The target is human Mucin-6 (MUC6): GHCSLEGGSFVTTFDARPYRFHGTCTYILLQSPQLPEDGALMAVYDKSGVSHSETSLVAVVYLSRQDKIVISQDEVVTNNGEAKWLPYKTRNITVFRQTSTHLQMATSFGLELVVQLRPIFQAYVTVGPQFRGQTRGLCGNFNGDTTDDFTTSMGIAEGTASLFVDSWRAGNCPAALERETDPCS

The starting minibinder is: SMKRIRVMIIVEGDTEKIVEASDKITEIAEELGVDVYRYQRDEDGKKTVVIWVEGDEEKVKEFVERVREILKELGAKVEVDEDEL

Modelled complex:
């Protein structure tokens, strides 16, 4: 399964459903029982342009009981708040420079993250077949059906991206007001 | 203490009441200087609120105790993970 975070807050789910949103928060990108140590992959968005409503990806965070790996647009990789030289290895995770413009986080549990640092900070999530039907978050539920990919954190299928994305906030942020003043698609 | 730890708090109960406590939980986090991530989770129809807290060991322990008391007063079932302080 493949999920992508591209350009100005464009997302394509594991079931190939595209959407765009406007938000300045940390969001749950992927949760699954297949992630060890209660792991979750998160995406951080911030304002990025001259328009009030433009937002873009600024960091990707993998959080678990053992690790909090942050890959940010300033090209710094940290674990638990400490900057790390690449390649960086834990028991289950390796972060390394794939090319001059791309970093990769490879794991032993079927999650792969590729981060494009330049020219635009973008992320590409790949999960193995064991994740099928067992994912939640902005990347959708990976069940082969795009009609319920906008399922909220409370299990409600929504028709709009804004309500769906808002339900997956993992931080205390004022994104709701900005979405109300900028009608989403 | 200079030691940083991370603890997960799992909360079951009336989700609306737990969400209403969010401002007080945030206030405690700011007072203690700890980092908090908070989200809802649905595992096979069981709806919970997950609170991750990270920071100085002594401050995280105080956060957990104060937040546990607040949530229990709201009638919530609170579980702190086995790697707790």
């Amino acid at each position: 399964g493949h999920c992508s975070l591209e350009g100005g807050s464009f997302v394509t789910t594991f079931d190939a459903r595209p959407y765009r949103f406007h938000g300045t928060c940390t969001y749950i990108l992927l949760q699954s029982p297949q992630l060890p140590e209660d792991g979750a992959l998160m995406a951080v968005y911030d304002k990025s342009g001259v328009s009030h409503s433009e937002t873009s990806l600024v960091a990707v965070v993998y959080l678990s009981r053992q690790d909090k790996i942050v890959i940010s647009q300033d090209e710094v990789v940290t674990n638990n708040g400490e900057a790390k030289w690449l390649p960086y290895k834990t028991r289950n995770i390796t972060v390394f420079r794939q090319t001059s413009t791309h970093l990769q986080m490879a794991t032993s549990f079927g999650l792969e993250l590729v981060v494009q640092l330049r020219p635009i900070f973008q992320a590409y999530v790949t999960v193995g077949p064991q994740f099928r039907g067992q994912t939640r978050g902005l990347c959708g539920n990976f069940n082969g059906d795009t009609t319920d990919d906008f399922t909220t954190s409370m299990g409600i299928a929504e028709g709009t991206a804004s309500l769906f994305v808002d339900s997956w906030r993992a931080g205390n942020c004022p994104a709701a007001l900005e979405r109300e003043t900028d009608p989403c698609s | 203490s200079m030691k940083r730890i991370r603890v997960m708090i799992i909360v079951e109960g009336d989700t609306e009441k737990i969400v209403e406590a969010s401002d007080k939980i945030t206030e405690i986090a700011e007072e203690l200087g700890v980092d908090v991530y908070r989200y809802q989770r649905d595992e096979d129809g069981k709806k919970t609120v997950v609170i991750w807290v990270e920071g100085d060991e002594e401050k995280v322990k105080e956060f957990v105790e104060r937040v546990r008391e607040i949530l229990k007063e709201l009638g919530a079932k609170v579980e702190v993970d086995e790697d707790e302080l």

All structures and binding effects described here come from computer predictions, not from measurements.

Only variants predicted to bind better are kept. Does R38V with D42Y qualify? On the binder's second strand, Arg38 makes a backbone-to-backbone hydrogen bond with target Ala170, and Asp42 grazes target Arg136.

It doesn't; predicted binding is flat, so the starting design remains the parent. Tyr42 rests against Arg136, but Val38 lacks the backbone bond. Gain and loss may cancel.

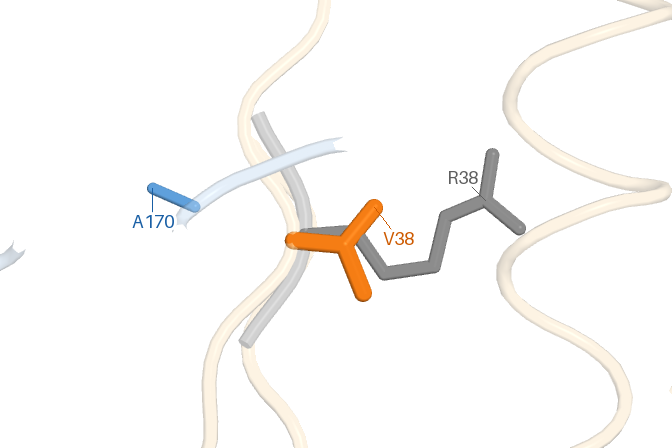
R38V beside target Ala170, with the old side chain gray, the new one orange and the target blue. These views use one predicted model apiece and draw its polar contacts as dashes; the text counts only contacts that most of the models share.

Does a variant with R38A and D42W, replacing the same neighbors of target Ala170 and Arg136, bind less or more avidly than the parent?

Less avidly, by prediction. No reliable bound arrangement emerges, so contacts cannot explain the decline, and neither substitution can be singled out.

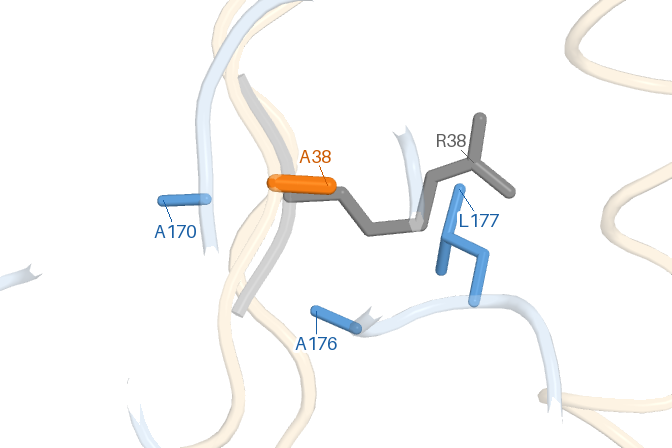
R38A with target Ala170, Ala176 and Leu177.

Does pairing D35E with R38V hurt or help? Binder Asp35, also on the second strand, has no steady target partner, while Arg38 has its backbone bond to target Ala170.

It helps predicted binding slightly, and this variant becomes the parent. Glu35 forms a salt bridge with target Lys68, which loses its hydrogen bond to binder Tyr37, and Val38 retains the backbone bond. Glutamate's longer reach may suit the lysine, though the credit belongs to the pair.

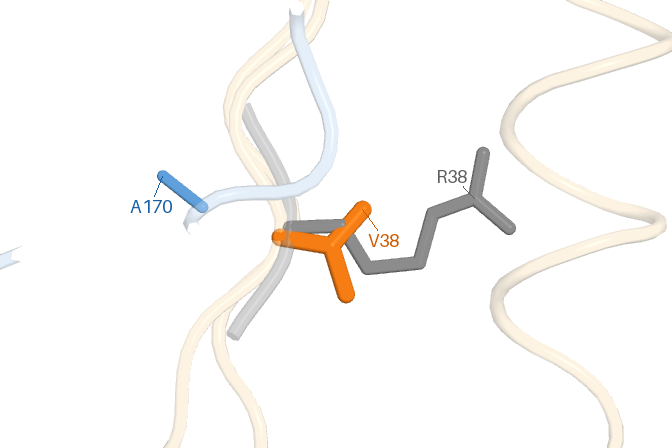
R38V next to target Ala170.

Would E35R, reversing the binder charge that pairs with target Lys68, outcompete the parent?

Plausibly not; they look evenly matched in the prediction, and Glu35 stays. Arg35 hydrogen-bonds to target Asn172 and forms a salt bridge with target Glu180, but lies against the target's like-charged Arg179. The new partners seem roughly to compensate for the old one.

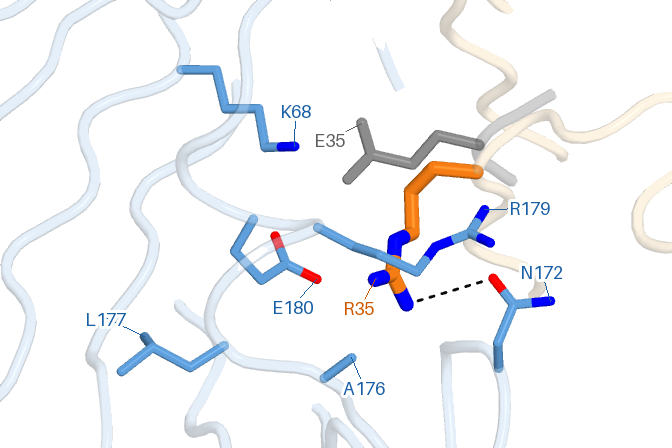
E35R among target Lys68, Asn172, Arg179 and Glu180.

Does E35L with V38R qualify as an improvement? In the parent, Glu35 pairs with target Lys68 and Val38 bonds to the backbone of target Ala170.

It doesn't; predicted binding goes down. The binder shifts, setting Leu35 against target Thr26, Met42 and Ala170, and Arg38 against target Met154. Binder Thr15 and Tyr39 lose their respective contacts with target Met154 and Ile28. The rearrangement apparently costs more than the new packing returns.

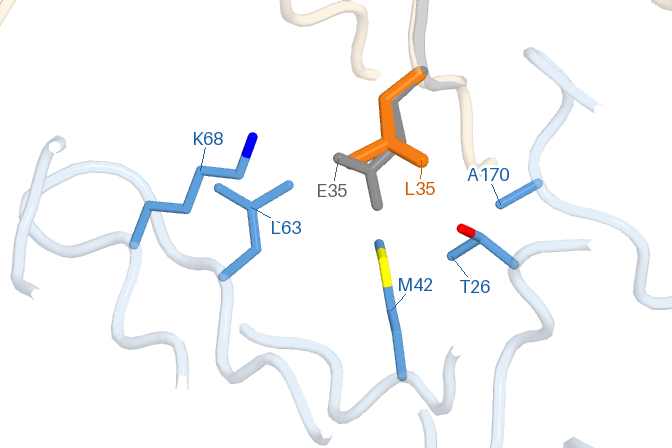
E35L, with the old binder overlaid on the new pose, near target Thr26, Met42, Lys68 and Ala170.

Lys47, on the binder's third strand, only brushes target Met154. Does the K47L variant bind less or more avidly than the parent?

Far more avidly, according to the prediction, and it becomes the parent. Leu47 settles against Met154, whose nonpolar side chain probably suits leucine better than a charged lysine. Elsewhere, binder Arg6 gains a hydrogen bond to the backbone of target Arg65, while binder Glu54 loses its salt bridge to target Lys68.

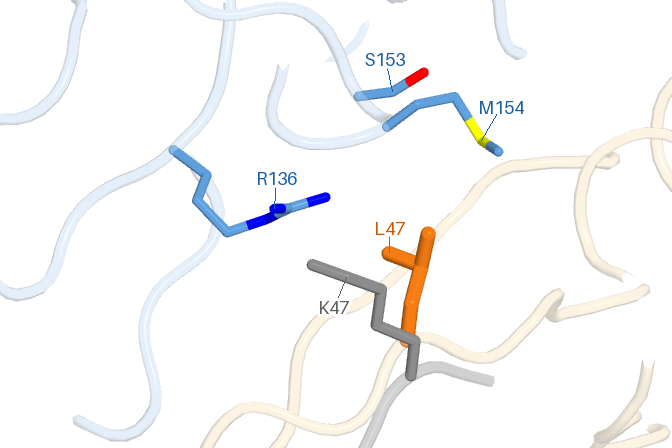
K47L with target Arg136, Ser153 and Met154.

Does M8F hurt or help, given that Met8 on the binder's first strand lies against target Asp38 and Arg65?

It hurts modelled binding, so the parent stands. Phe8 keeps the Arg65 contact but gives up Asp38 without finding another partner, which may explain the decline. Binder Arg41 also comes close to the like-charged Arg65.

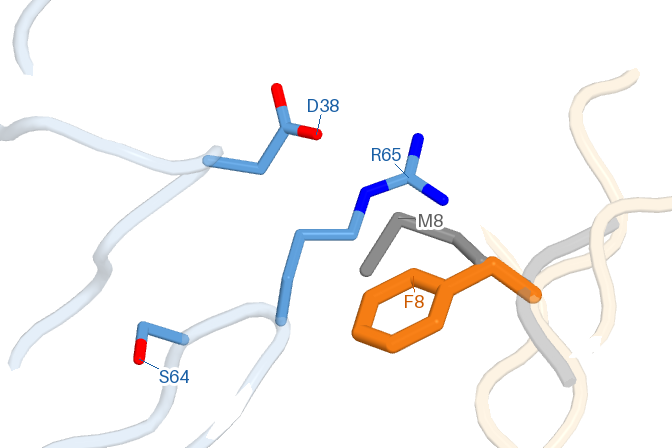
M8F with target Asp38, Ser64 and Arg65.

Would Y39L outcompete the parent, whose second-strand Tyr39 rests on target Ile28 and Ala170?

No, it is predicted to lose by a wide margin. Leu39 reaches only Ile28. Binder Tyr37 also comes away from target Lys68 and Ala170, and binder Val38 loses its backbone bond. The aromatic ring seems to help seat this whole stretch of strand.

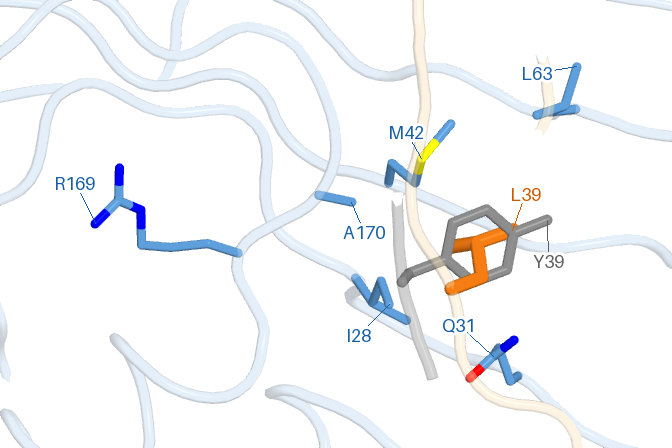
Y39L among target Ile28, Gln31, Met42 and Ala170.

Does Q40L make the cut? Gln40, on the binder's second strand, has a backbone hydrogen bond with target Gln31, and both touches and hydrogen-bonds to target Ser153.

It doesn't; computed binding probably goes down. Leu40 keeps the Gln31 bond and contacts target Ser153 and Met154, but the hydrogen bond to the serine is gone. Extra nonpolar contact may not repay that loss.

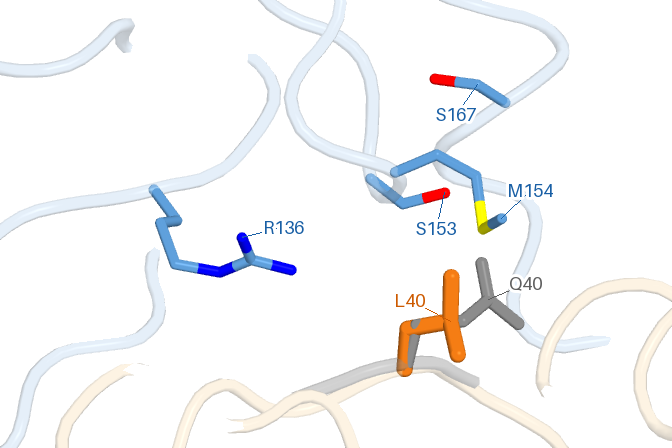
Q40L with target Arg136, Ser153, Met154 and Ser167.

Is binding less or more avid with M8W, which replaces the binder methionine lying against target Asp38 and Arg65?

More avid, as modelled, and this variant becomes the parent. Trp8 spreads across target Leu63, Ser64 and Arg65, although binder Arg6 loses its bond to the Arg65 backbone. Since phenylalanine fares worse here, the benefit likely comes from tryptophan's broader reach rather than aromatic character alone.

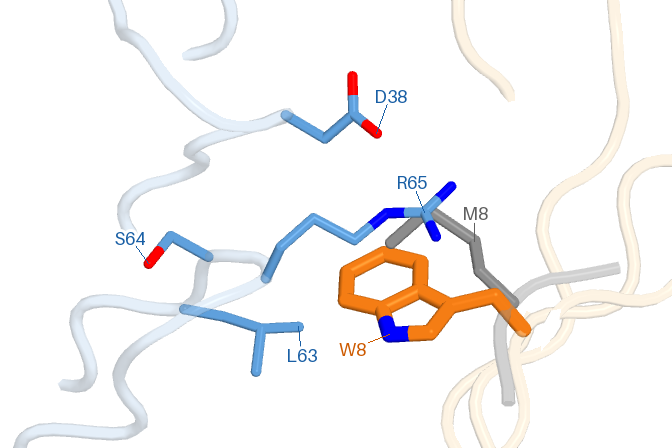
M8W with target Asp38, Leu63, Ser64 and Arg65.

Do T15W and D42G together hurt or help? Thr15, in the binder's first helix, touches target Met154, and binder Asp42 now lies against target Arg136.

They hurt, in the prediction, and are dropped. Trp15 still meets Met154, but Gly42 only skims target Gln31 and Arg136, and binder Val38 loses its backbone bond to target Ala170. Glycine may loosen the strand, though the bulky tryptophan could also be responsible.

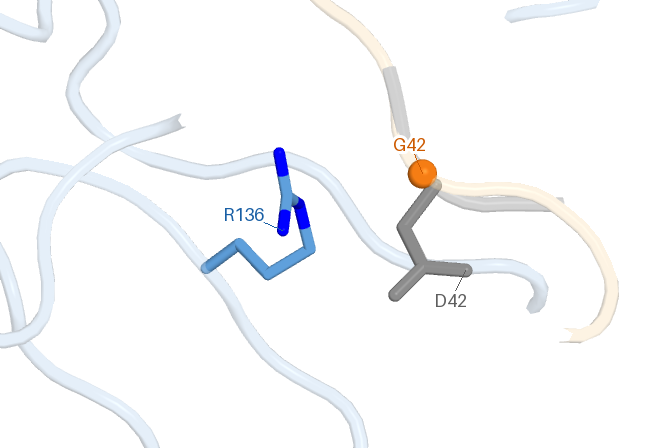
D42G beside target Arg136.

Would E16M outcompete the parent, in which first-helix Glu16 leans on target Met154?

Plausibly not; their predicted binding is about level, and Glu16 stays. Met16 hardly reaches Met154, so its greater hydrophobicity appears to go unused.

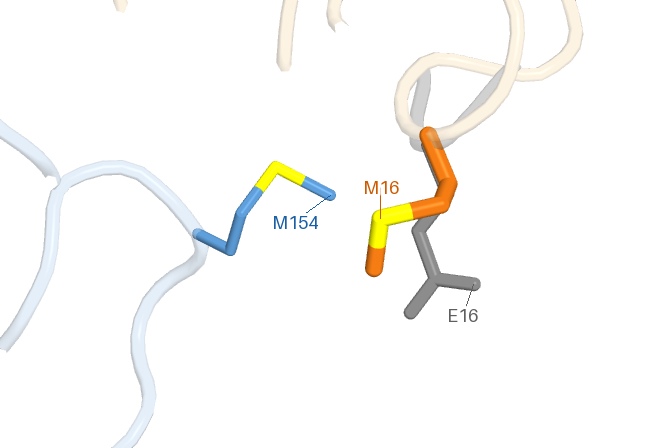
E16M beside target Met154.

Does Q40W earn a place? It replaces the binder glutamine that hydrogen-bonds to target Ser153 and has a backbone bond with target Gln31.

It doesn't; predicted binding falls sharply. Trp40 keeps the Gln31 bond and presses on target Arg136, Ser153 and Met154, but forfeits the serine hydrogen bond. Binder Trp8 also leaves target Leu63, and binder Tyr37 and Tyr39 leave target Ala170, suggesting that the large ring unsettles the wider interface.

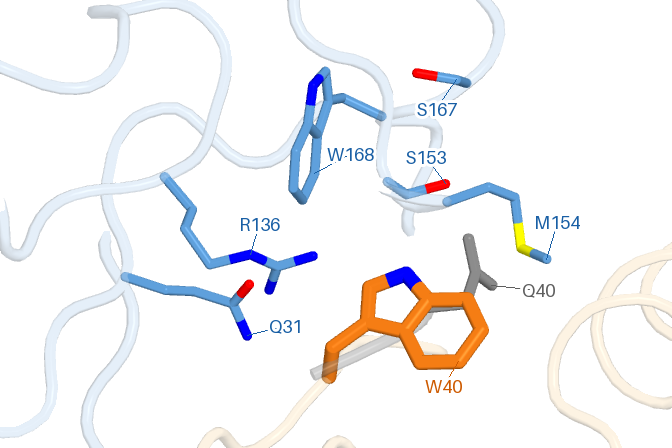
Q40W among target Gln31, Arg136, Ser153 and Met154.

Does combining E16M with D42N give less or more avid binding? The parent's Glu16 and Asp42 contact target Met154 and Arg136, respectively.

About equally avid binding is predicted, and the parent is retained. Met16 and Asn42 keep those same partners, which suggests that neither negative charge is essential.

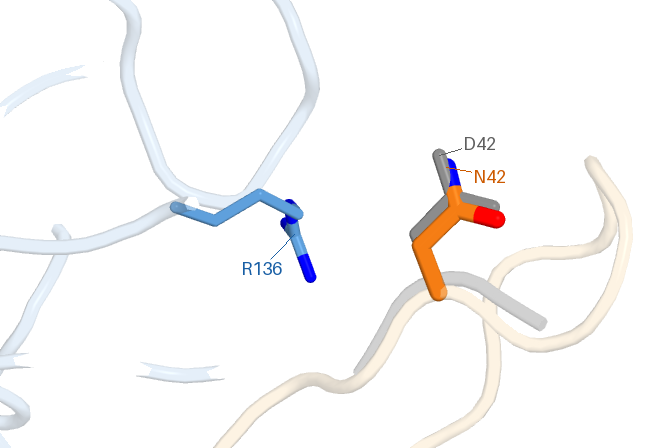
D42N beside target Arg136.

Which design ranks highest overall?

The variant carrying M8W, D35E, R38V and K47L, which is predicted to bind far better than the start, with a confidently modelled interface.

Its sequence is: SMKRIRVWIIVEGDTEKIVEASDKITEIAEELGVEVYVYQRDEDGKLTVVIWVEGDEEKVKEFVERVREILKELGAKVEVDEDEL

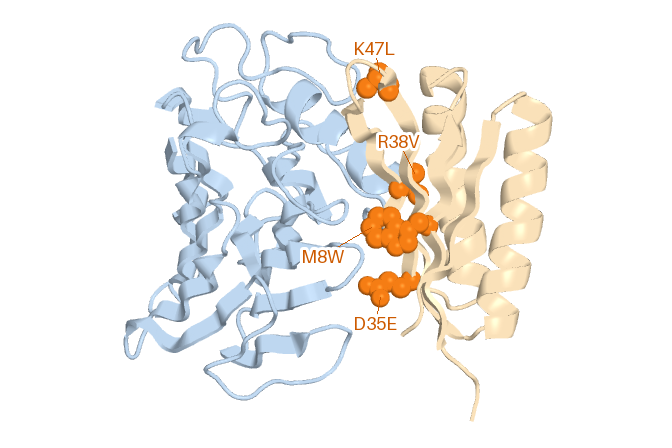
The whole final complex, with the target pale blue, the binder pale orange and the side chains that differ from the start as orange spheres.

What does this target want from a binder?

The predictions favor a well-seated second strand. That means tyrosines at binder positions 37 and 39 covering the target surface around Thr26, Ile28, Met42 and Ala170, a backbone bond from position 38 to Ala170, and glutamine at 40 to hydrogen-bond with target Ser153. They also favor nonpolar leucine at binder position 47 against target Met154, and a broad tryptophan at 8 over target Leu63, Ser64 and Arg65. Salt bridges accompany this packing, from binder Glu35 to target Lys68, binder Arg41 to target Asp38, and binder Asp81 and Asp83 to target Arg65, although position 35 also accepts arginine.

On the binder, the predictions disfavor leucine at 39, phenylalanine at 8, and tryptophan or probably leucine at 40. More generally, they argue against added contacts that come at the price of shifting the binder or unseating its second strand.